# Side-chain swaps in an antibody Fv against a Mesorhizobium DUF3846 protein

Target, a DUF3846 domain-containing protein from an unclassified Mesorhizobium: MRFLMIDPFAKTIREHHTPKPLNRELFRAEIGCEWVQRVKLAGQVEMWIDEQGLFDATGQQQFFTFHGYGAIHGGRAIVCGTSKLGDSISVPASFGTAVLERHVQWLGGERRAQAVALEAVR

Starting Fv: VH: QVQLQQSGPELVRPGVSVKISCKGSGYALTREDMHWVKQSHAKSLEWIGVFFPVVGLPNYNQKFKGRATMTVDKSSSTAYMELARLTSEDSAIYYCARYQPKSPYFPDMSYWGQGTSVTVSS VL: DIVLTQSPASLAVSLGQRATISCRASESVQFFDHTFLNWFQQKPGQPPKLLISAASNRESGVPARFIGSGSGTDFSLNIHPVEEDDTAMYFCQQIDLWPTTFGGGTKLEIK

A model of the two together, with the target as the first chain:
């Protein structure tokens, strides 16, 4: 299985290979969080994020955005493919790190909005 | 009904800063992204950046990075954009705009302030 | 940055006729099956108003006579039949890549 990792802490986008199935257990371990959420990027591609990534109680979170106006995401994210049945599969061979590098903007993590993030409704 | 009310016209000399306000009515600014757009010569539209209030972080167009500063005062529901070291090329109408979610992942700029005219004259 | 080139810069169209405004992107603004291309209308003395998103999706309250089409790098806005109220500037915008960019605009006048 092939997937891409967006790492806002290292400011890297890297390709990963695993013999394991792409499931919530793998996503939790690789992202390093308790709860993961799927975000649909396109009909063939999905992204998995920390469901609680925007609620940064420690002030150590790093953030990124995707596309020219995109939603904010906190923490590491995994990009993989989506089967016709909705299963997480290898990212399409034509979809490499260069595509993500063009669409990802690193926002950093120096925080004036820590109190606002704690006030946000989950 | 959502409305964005911007501060009045500015006439300034080269080399100073201007700080434009954008106050929301009927909706709190603490949740939705605030974009800033420059319009020169009544035609040319140029994106300055976006402020993400949930995390308190901006994303600047590189052309304005280091000169533009975007902030939000949550207690007054007011967004600000400050532009430093003004030249005659900065004479324009400046808009604040926020998206109305049609898709949670792909927001559009749907609500615009009335615009703030800035004139830089020697 | 993605450059959007609009043509014509200005056009005058008789009432009830068709207006066609072109937008060409310097590179694709399509991500798989989704197109990140918007059209705005700006009437004199007003801020821009979103008409069409995703190349062809009319926003709520936009008349059916406004038709967006195209994919990849070549897009058009057709207005048929043209009405008096359509006198405005029209802008395309891409939101696929940072920074988001706008076309140079097209002025539509009714003869």
């Amino acid at each position: 299985m092939r997937f891409l990792m967006i790492d806002p802490f290292a400011k890297t986008i890297r390709e990963h290979h695993t013999p394991k199935p792409l499931n919530r257990e793998l996503f939790r371990a690789e992202i390093g969080c308790e709860w993961v959420q799927r975000v649909k990027l396109a009909g063939q591609v999905e992204m998995w994020i920390d469901e609680q990534g925007l609620f940064d109680a420690t002030g150590q979170q790093q953030f990124f955005t995707f596309h020219g106006y995109g939603a904010i995401h906190g923490g590491r994210a995994i990009v993989c493919g989506t089967s016709k049945l909705g299963d997480s599969i290898s990212v399409p061979a034509s979809f490499g790190t260069a595509v993500l590098e063009r669409h990802v903007q690193w926002l950093g993590g120096e925080r004036r909005a820590q109190a606002v993030a704690l006030e946000a409704v989950r | 009904q959502v409305q964005l009310q911007q501060s009045g016209p500015e006439l300034v000399r080269p080399g100073v800063s201007v700080k434009i306000s954008c106050k929301g009515s009927g909706y709190a600014l603490t949740r939705e992204d605030m974009h800033w757009v420059k319009q020169s010569h009544a035609k040319s539209l140029e994106w300055i950046g976006v402020f993400f209030p949930v995390v308190g972080l901006p994303n600047y167009n590189q052309k304005f990075k280091g000169r533009a500063t975007m902030t939000v005062d949550k207690s007054s529901s007011t967004a600000y954009m400050e532009l430093a070291r003004l030249t005659s090329e900065d004479s324009a109408i400046y808009y604040c705009a926020r998206y109305q979610p049609k898709s949670p992942y792909f927001p559009d700029m749907s609500y615009w302030g009335q615009g703030t005219s800035v004139t830089v004259s020697s | 940055d993605i450059v959007l080139t609009q043509s014509p810069a200005s056009l005058a169209v008789s009432l009830g006729q068709r207006a066609t405004i072109s937008c060409r992107a310097s590179e694709s603004v399509q991500f798989f099956d989704h197109t990140f291309l918007n059209w705005f209308q700006q009437k004199p003395g007003q801020p821009p108003k979103l008409l069409i998103s995703a190349a062809s999706n009319r926003e709520s309250g936009v008349p059916a006579r406004f038709i967006g089409s195209g994919s990849g790098t070549d897009f058009s806005l057709n207005i048929h039949p043209v009405e008096e109220d359509d006198t405005a500037m029209y802008f395309c915008q891409q939101i696929d890549l940072w920074p988001t960019t706008f076309g140079g605009g097209t002025k539509l006048e009714i003869k």

The site centers on the target's His67–Ile72 loop, flanked by Ala42, Phe95 and His103 on the light-chain side and Phe63 and Leu107 on the heavy-chain side. Binder residues are labelled VH or VL, and unlabelled residues are the target's. Numbering is sequential along each chain. All structures and effects on binding are computed, not measured. Each mutant is built on, and compared with, the best design so far, called the working design.

## CDR-L1 and the heavy-chain loops

The first mutant combines VH F52K, VH P107L and VL F31L. VH Phe52 packs on Ile72 and Leu107, VH Pro107 on Tyr69, and VL Phe31 on Phe66, His67, Phe95, Val99 and His103. With these swaps, the binder is predicted to grip far worse. The pose shifts and VH Leu107 adds Gly70, but VH Lys52 keeps only Ile72 and VL Leu31 only His103. Losing two rings from largely nonpolar surfaces is the likely cost.

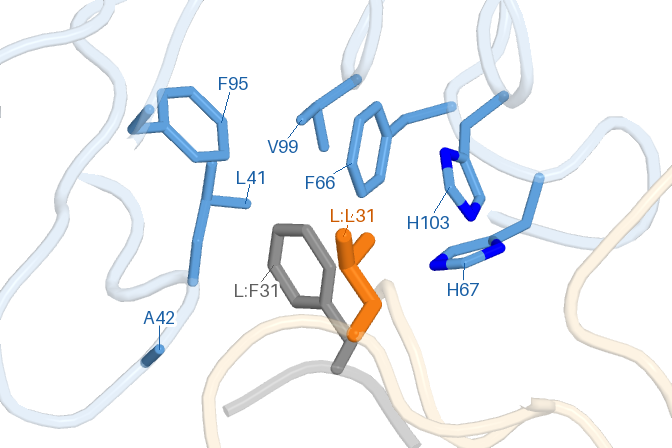
VL F31L near Phe66, Phe95 and His103, with the old side chain gray, the new one orange and target residues blue. In every panel, a dashed line is a polar contact in that particular model; the text counts only contacts that most of the models share.

Next come VH P107D, beside Tyr69, with VL F32Y and D96Y. VL Phe32 covers Ala42, Gln44, Val45 and Phe95, while VL Asp96 hydrogen-bonds to His67, Gly68 and His103. The set is predicted to be unfavorable for binding. VH Asp107 still meets Tyr69, and VL Tyr96 gives up His67. VL Tyr32 bonds to Ser94 but leaves Gln44 and Val45, possibly a poor trade for nonpolar packing.

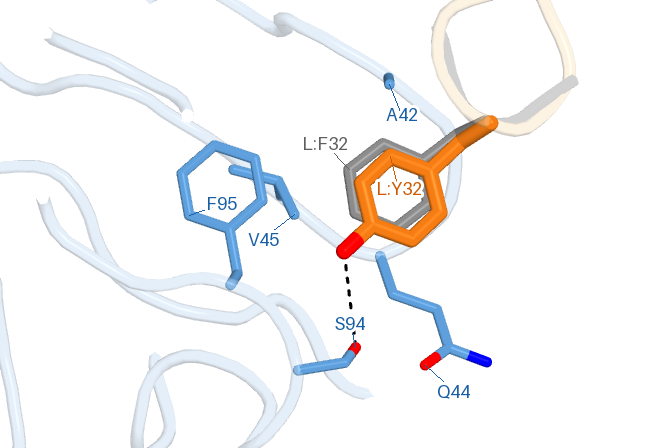
VL F32Y with Ala42, Val45, Ser94 and Phe95.

VH V55D, N59V and F106I replace, respectively, a contact with Phe63 and Ile72, a contact with Leu107, and a glancing touch on Leu41 and His67. Predicted affinity is far lower. In a shifted pose, none of the new residues makes firm contact, and VH Leu57 loses Phe63. A carboxylate probably suits this hydrophobic patch poorly.

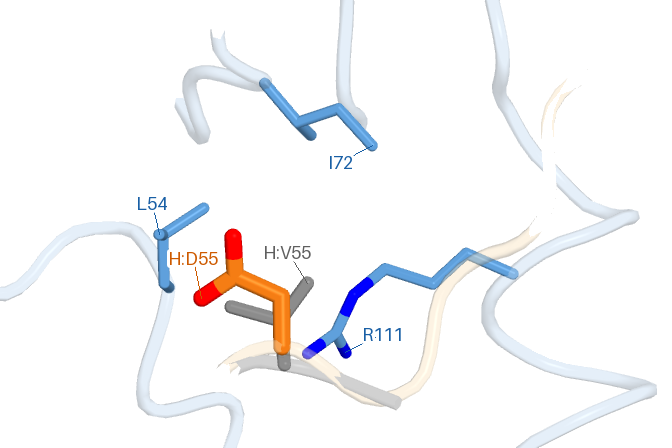
VH V55D near Leu54, Ile72 and Arg111, with the old binder laid onto the new pose.

VH L57P alters a residue lying on Phe63 and Leu107. It comes with VL F31Y, in the pocket by Phe66 and Phe95, and VL T100R, at a position without steady contact. The modelled effect is strongly unfavorable. No reliable pose emerges, so contacts cannot explain the result, although proline could distort CDR-H2 and a hydroxyl could be hard to bury.

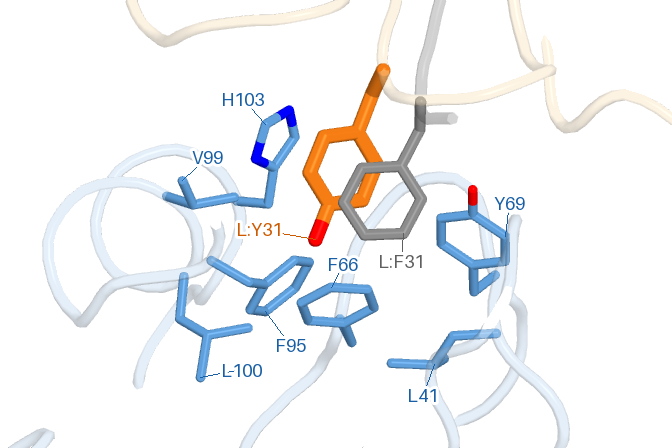
VL F31Y with Phe66, Phe95, Val99 and His103.

## CDR-H3, CDR-L3 and their neighbors

In VH P58Q, Y105F and F106M, only VH Tyr105 starts with firm contacts, on Val39 and Leu41. The other two graze Leu107 and the Leu41/His67 surface. This mutant is expected to grip about as well as the working design. The pose shifts, VH Gln58 reaches Arg112, and VH Phe105 meets Lys40, Leu41 and Tyr69. Losses at Leu54, Leu107 and Phe95 may offset these gains.

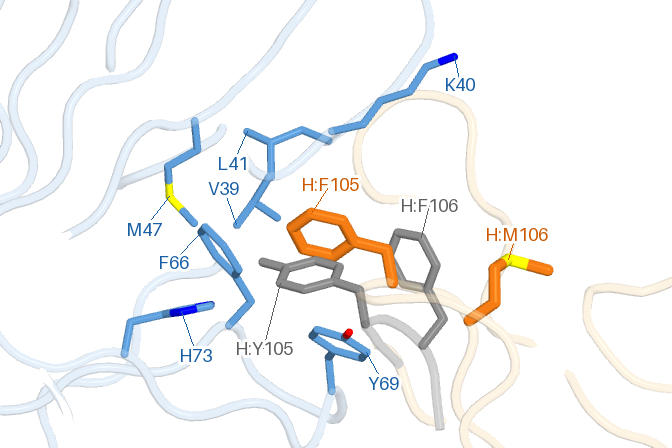
VH Y105F and F106M near Lys40, Leu41 and Tyr69.

VL I95Y, D96N and L97Y change consecutive residues that contact Gly68 and Tyr69, then His67, Gly68 and His103, then Arg102 and His103. The combination is computed to be neutral. Both tyrosines retain their predecessors' partners, and VL Asn96 still bonds to both histidines, suggesting that the charge at VL 96 is dispensable.

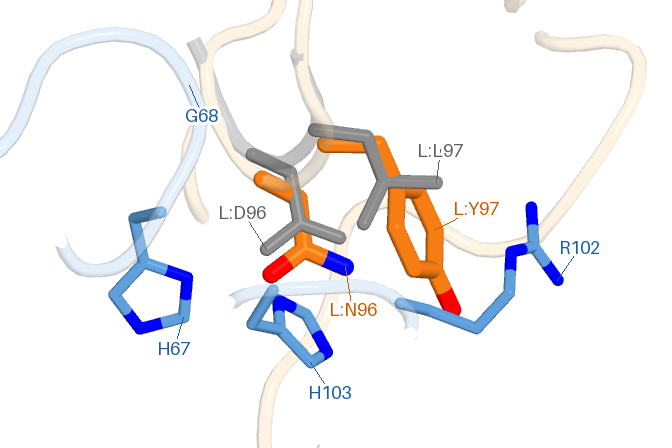
VL D96N and L97Y with His67, Gly68, Arg102 and His103.

VL D96N returns at those histidines, now with VH F52I, on Ile72 and Leu107, and VL F32W, on the Ala42/Phe95 patch. Predicted affinity is lower. VH Ile52 keeps its partners and VL Trp32 reaches Gly43, Pro92 and Ser94, but the pose shifts. The backbone bond from VL Ile95 to Gly68 disappears, as does VH Leu57's packing on Phe63. The larger ring may gain local contacts at the expense of the overall fit.

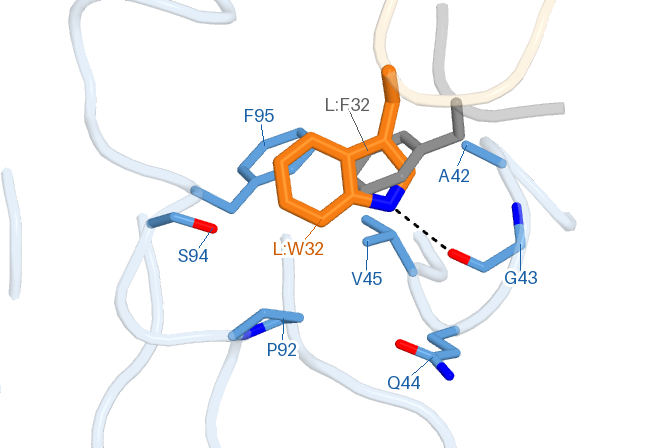
VL F32W with Ala42, Gly43, Pro92 and Phe95.

VH K102G, VH P107D and VL W98N follow. VH Lys102 has no steady partner, VH Pro107 touches Tyr69, and VL Trp98 spans Thr65, His67–Tyr69 and Gln105. The modelled effect is favorable, and this mutant becomes the working design. VL Asn98 bonds to the Gly68 backbone and retains Gln105. As the pose shifts, VH Phe52 gains Thr65 and VL Thr100 gains Tyr69. Less bulk may let the central loop settle in, though no swap is isolated and VH P107D also appeared in a weaker mutant.

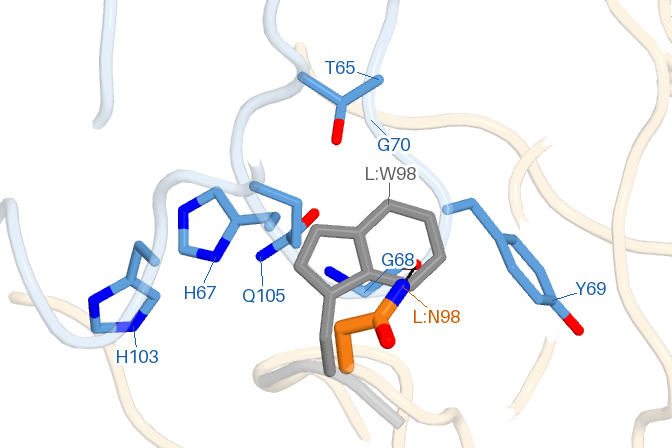
VL W98N with His67, Gly68, Tyr69 and Gln105.

## Around the central loop

VH F52Y, V55A and Y105F change residues touching Thr65, Ile72 and Leu107; Leu54, Phe63 and Ile72; and Lys40 and Leu41, respectively. The predicted grip is about the same. VH Tyr52 adds a hydrogen bond to the Gly70 backbone, while VH Ala55 keeps only Phe63 and VH Phe105 loses steady contact. The changes may cancel.

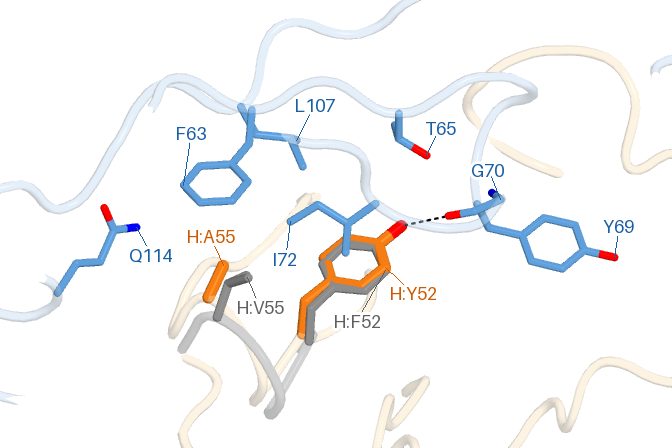
VH F52Y and V55A with Phe63, Gly70, Ile72 and Leu107.

VH V54I, on Leu54, and VH F106Y, on His67, accompany VL D96Y, at His67, Gly68 and His103. These swaps are predicted to be neutral. VH Ile54 retains Leu54 and VH Tyr106 disengages. VL Tyr96 loses His67 but packs on His103 while still bonding to it, plausibly an even exchange.

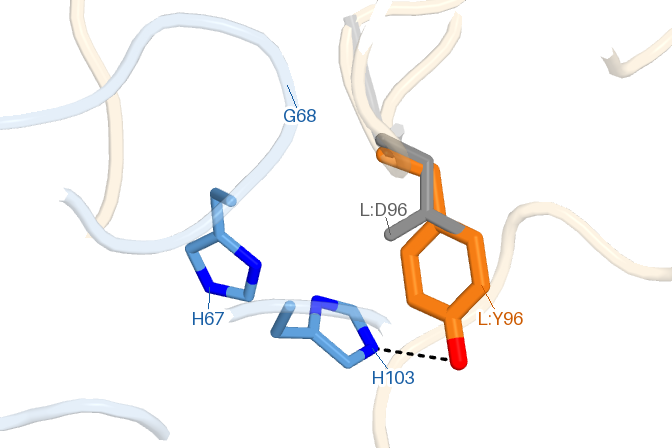
VL D96Y with His67, Gly68 and His103.

VL D33V, L97N and T100I replace a hydrogen bond to the Gly43 backbone, packing on Arg102 and His103, and packing on Tyr69. Computed affinity falls sharply. VL Ile100 keeps Tyr69, but VL Val33 only brushes Ala42, and VL Asn97 trades its packing for a bond to the Arg102 backbone. The lost Gly43 bond and the reduced packing on the helix are both likely contributors.

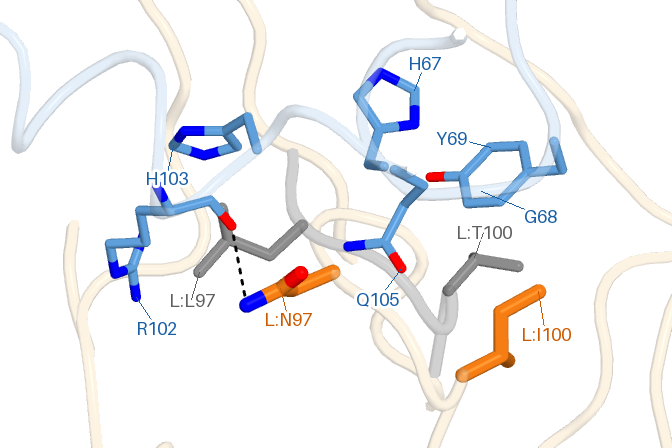
VL L97N and T100I near Tyr69, Arg102 and His103.

The next mutant carries VH H35W, at Tyr69, VH L57I, at Phe63 and Gly109, and VL H34D, at a residue grazing Ala42. The modelled effect is neutral. VH Trp35 keeps Tyr69, VH Ile57 covers Phe63 and Leu107, and VL Asp34 stays peripheral. Preserved hydrophobic packing may explain the tolerance, despite a shift that breaks VL Asp33's bond to Gly43.

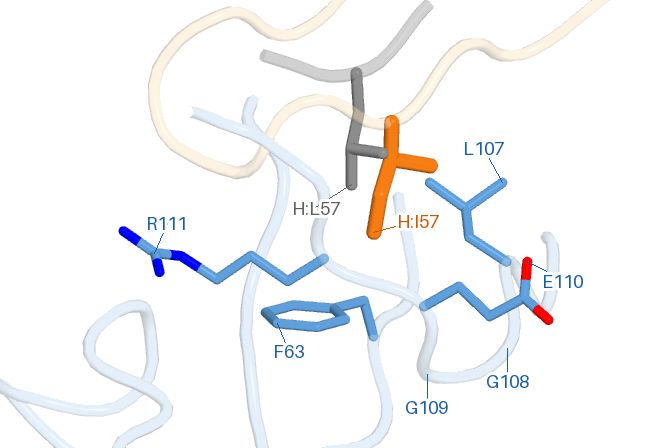
VH L57I with Phe63, Leu107 and Gly109.

VH H35Y and N59H, at residues touching Tyr69 and Leu107, join VL D96Y at the His67/His103 pair. This binder is predicted to grip worse. VH His59 adds Gln105, but VH Tyr35 loses Tyr69, and in the shifted pose neither VL Ile95 nor VL Tyr96 bonds to Gly68. A looser hold on the central loop is the probable cause.

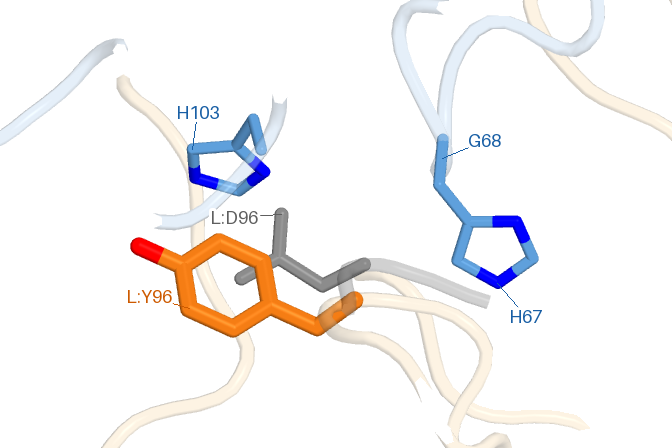
VL D96Y beside His67, Gly68 and His103.

## CDR-H2 and the light-chain loops

VH F52Y, on Thr65, Ile72 and Leu107, is combined with VL H34L, at the edge of Ala42, and VL D96Y, at His67, Gly68 and His103. The set is predicted to be favorable and becomes the working design. VH Tyr52 keeps all three partners and bonds to Gly70, VL Leu34 packs on Ala42, and VL Tyr96 both packs on and bonds to His103. These gains may add up, since neither tyrosine improved the design in earlier combinations. VL H34L is never tested alone.

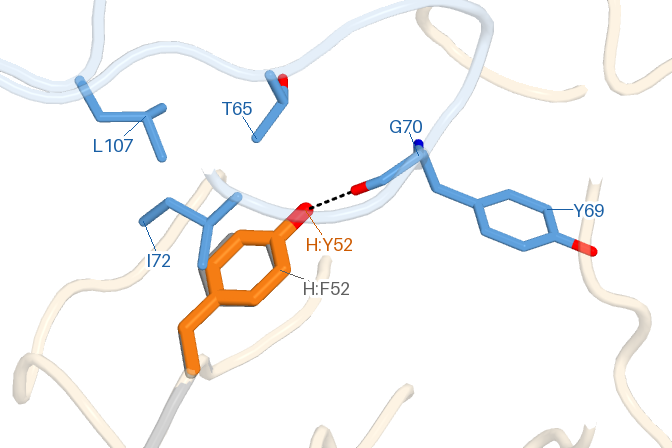
VH F52Y with Thr65, Gly70, Ile72 and Leu107.

VH V55W enlarges a residue lying on Leu54 and Phe63, while VL Y96T and L97H replace the pair covering Arg102 and His103. Expected affinity is much lower. The mutant has no dependable pose, so crowding at VH 55 and lost packing on the helix remain conjectures.

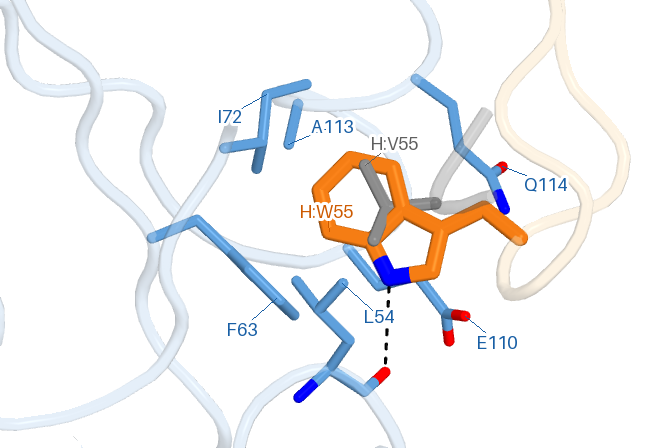
VH V55W near Leu54, Phe63 and Ile72.

VH R31V, VH L57R and VL N98Y alter contacts with Ala71, with Phe63 and Gly109, and with Gly68 and Gln105. The computed effect is strongly unfavorable. VH Val31 leaves Ala71, VH Arg57 abandons Phe63 for a bond to the Gly108 backbone, and VL Tyr98 packs on His67 and Gln105 without bonding to Gly68. Charge beside Phe63 and renewed bulk at VL 98 are both plausible liabilities.

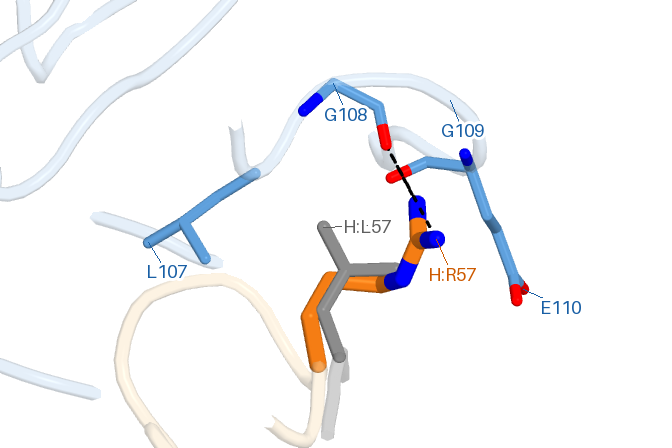
VH L57R near Leu107, Gly108 and Gly109, with the old binder laid onto the new pose.

## The resulting interface

The best design carries VH F52Y, K102G and P107D with VL H34L, D96Y and W98N. It is predicted to bind better than the starting Fv, with a confidently modelled interface.

Final Fv: VH: QVQLQQSGPELVRPGVSVKISCKGSGYALTREDMHWVKQSHAKSLEWIGVFYPVVGLPNYNQKFKGRATMTVDKSSSTAYMELARLTSEDSAIYYCARYQPGSPYFDDMSYWGQGTSVTVSS VL: DIVLTQSPASLAVSLGQRATISCRASESVQFFDLTFLNWFQQKPGQPPKLLISAASNRESGVPARFIGSGSGTDFSLNIHPVEEDDTAMYFCQQIYLNPTTFGGGTKLEIK

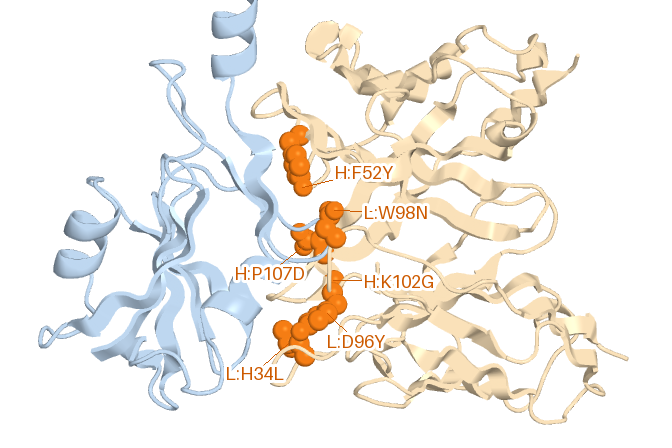
The final complex, with the target pale blue, the binder pale orange and side chains that differ from the start as orange spheres.

Because swaps always come in threes, single-position preferences are inferences. The predictions favor hydrogen bonds to the central loop's backbone, from VL Ile95 and a compact VL Asn98 to Gly68 and from VH Tyr52 to Gly70, with VH His35 and VL Thr100 packing on Tyr69.

On one flank, they favor phenylalanine at VL 31 and 32 against the surface around Val45 and Phe95, with VL Leu34 on Ala42. Leucine or tyrosine at VL 97 covers Arg102 and His103, while VL 96 accepts several hydrogen-bonding side chains. On the other flank, they favor a ring at VH 52 over Ile72 and Leu107, a small aliphatic residue at VH 55, and leucine or isoleucine at VH 57 against Phe63.

The predictions argue against charge at VH 52, 55 or 57, tryptophan at VH 55, proline at VH 57, replacing either CDR-L1 phenylalanine, asparagine or histidine at VL 97, and a large ring at VL 98.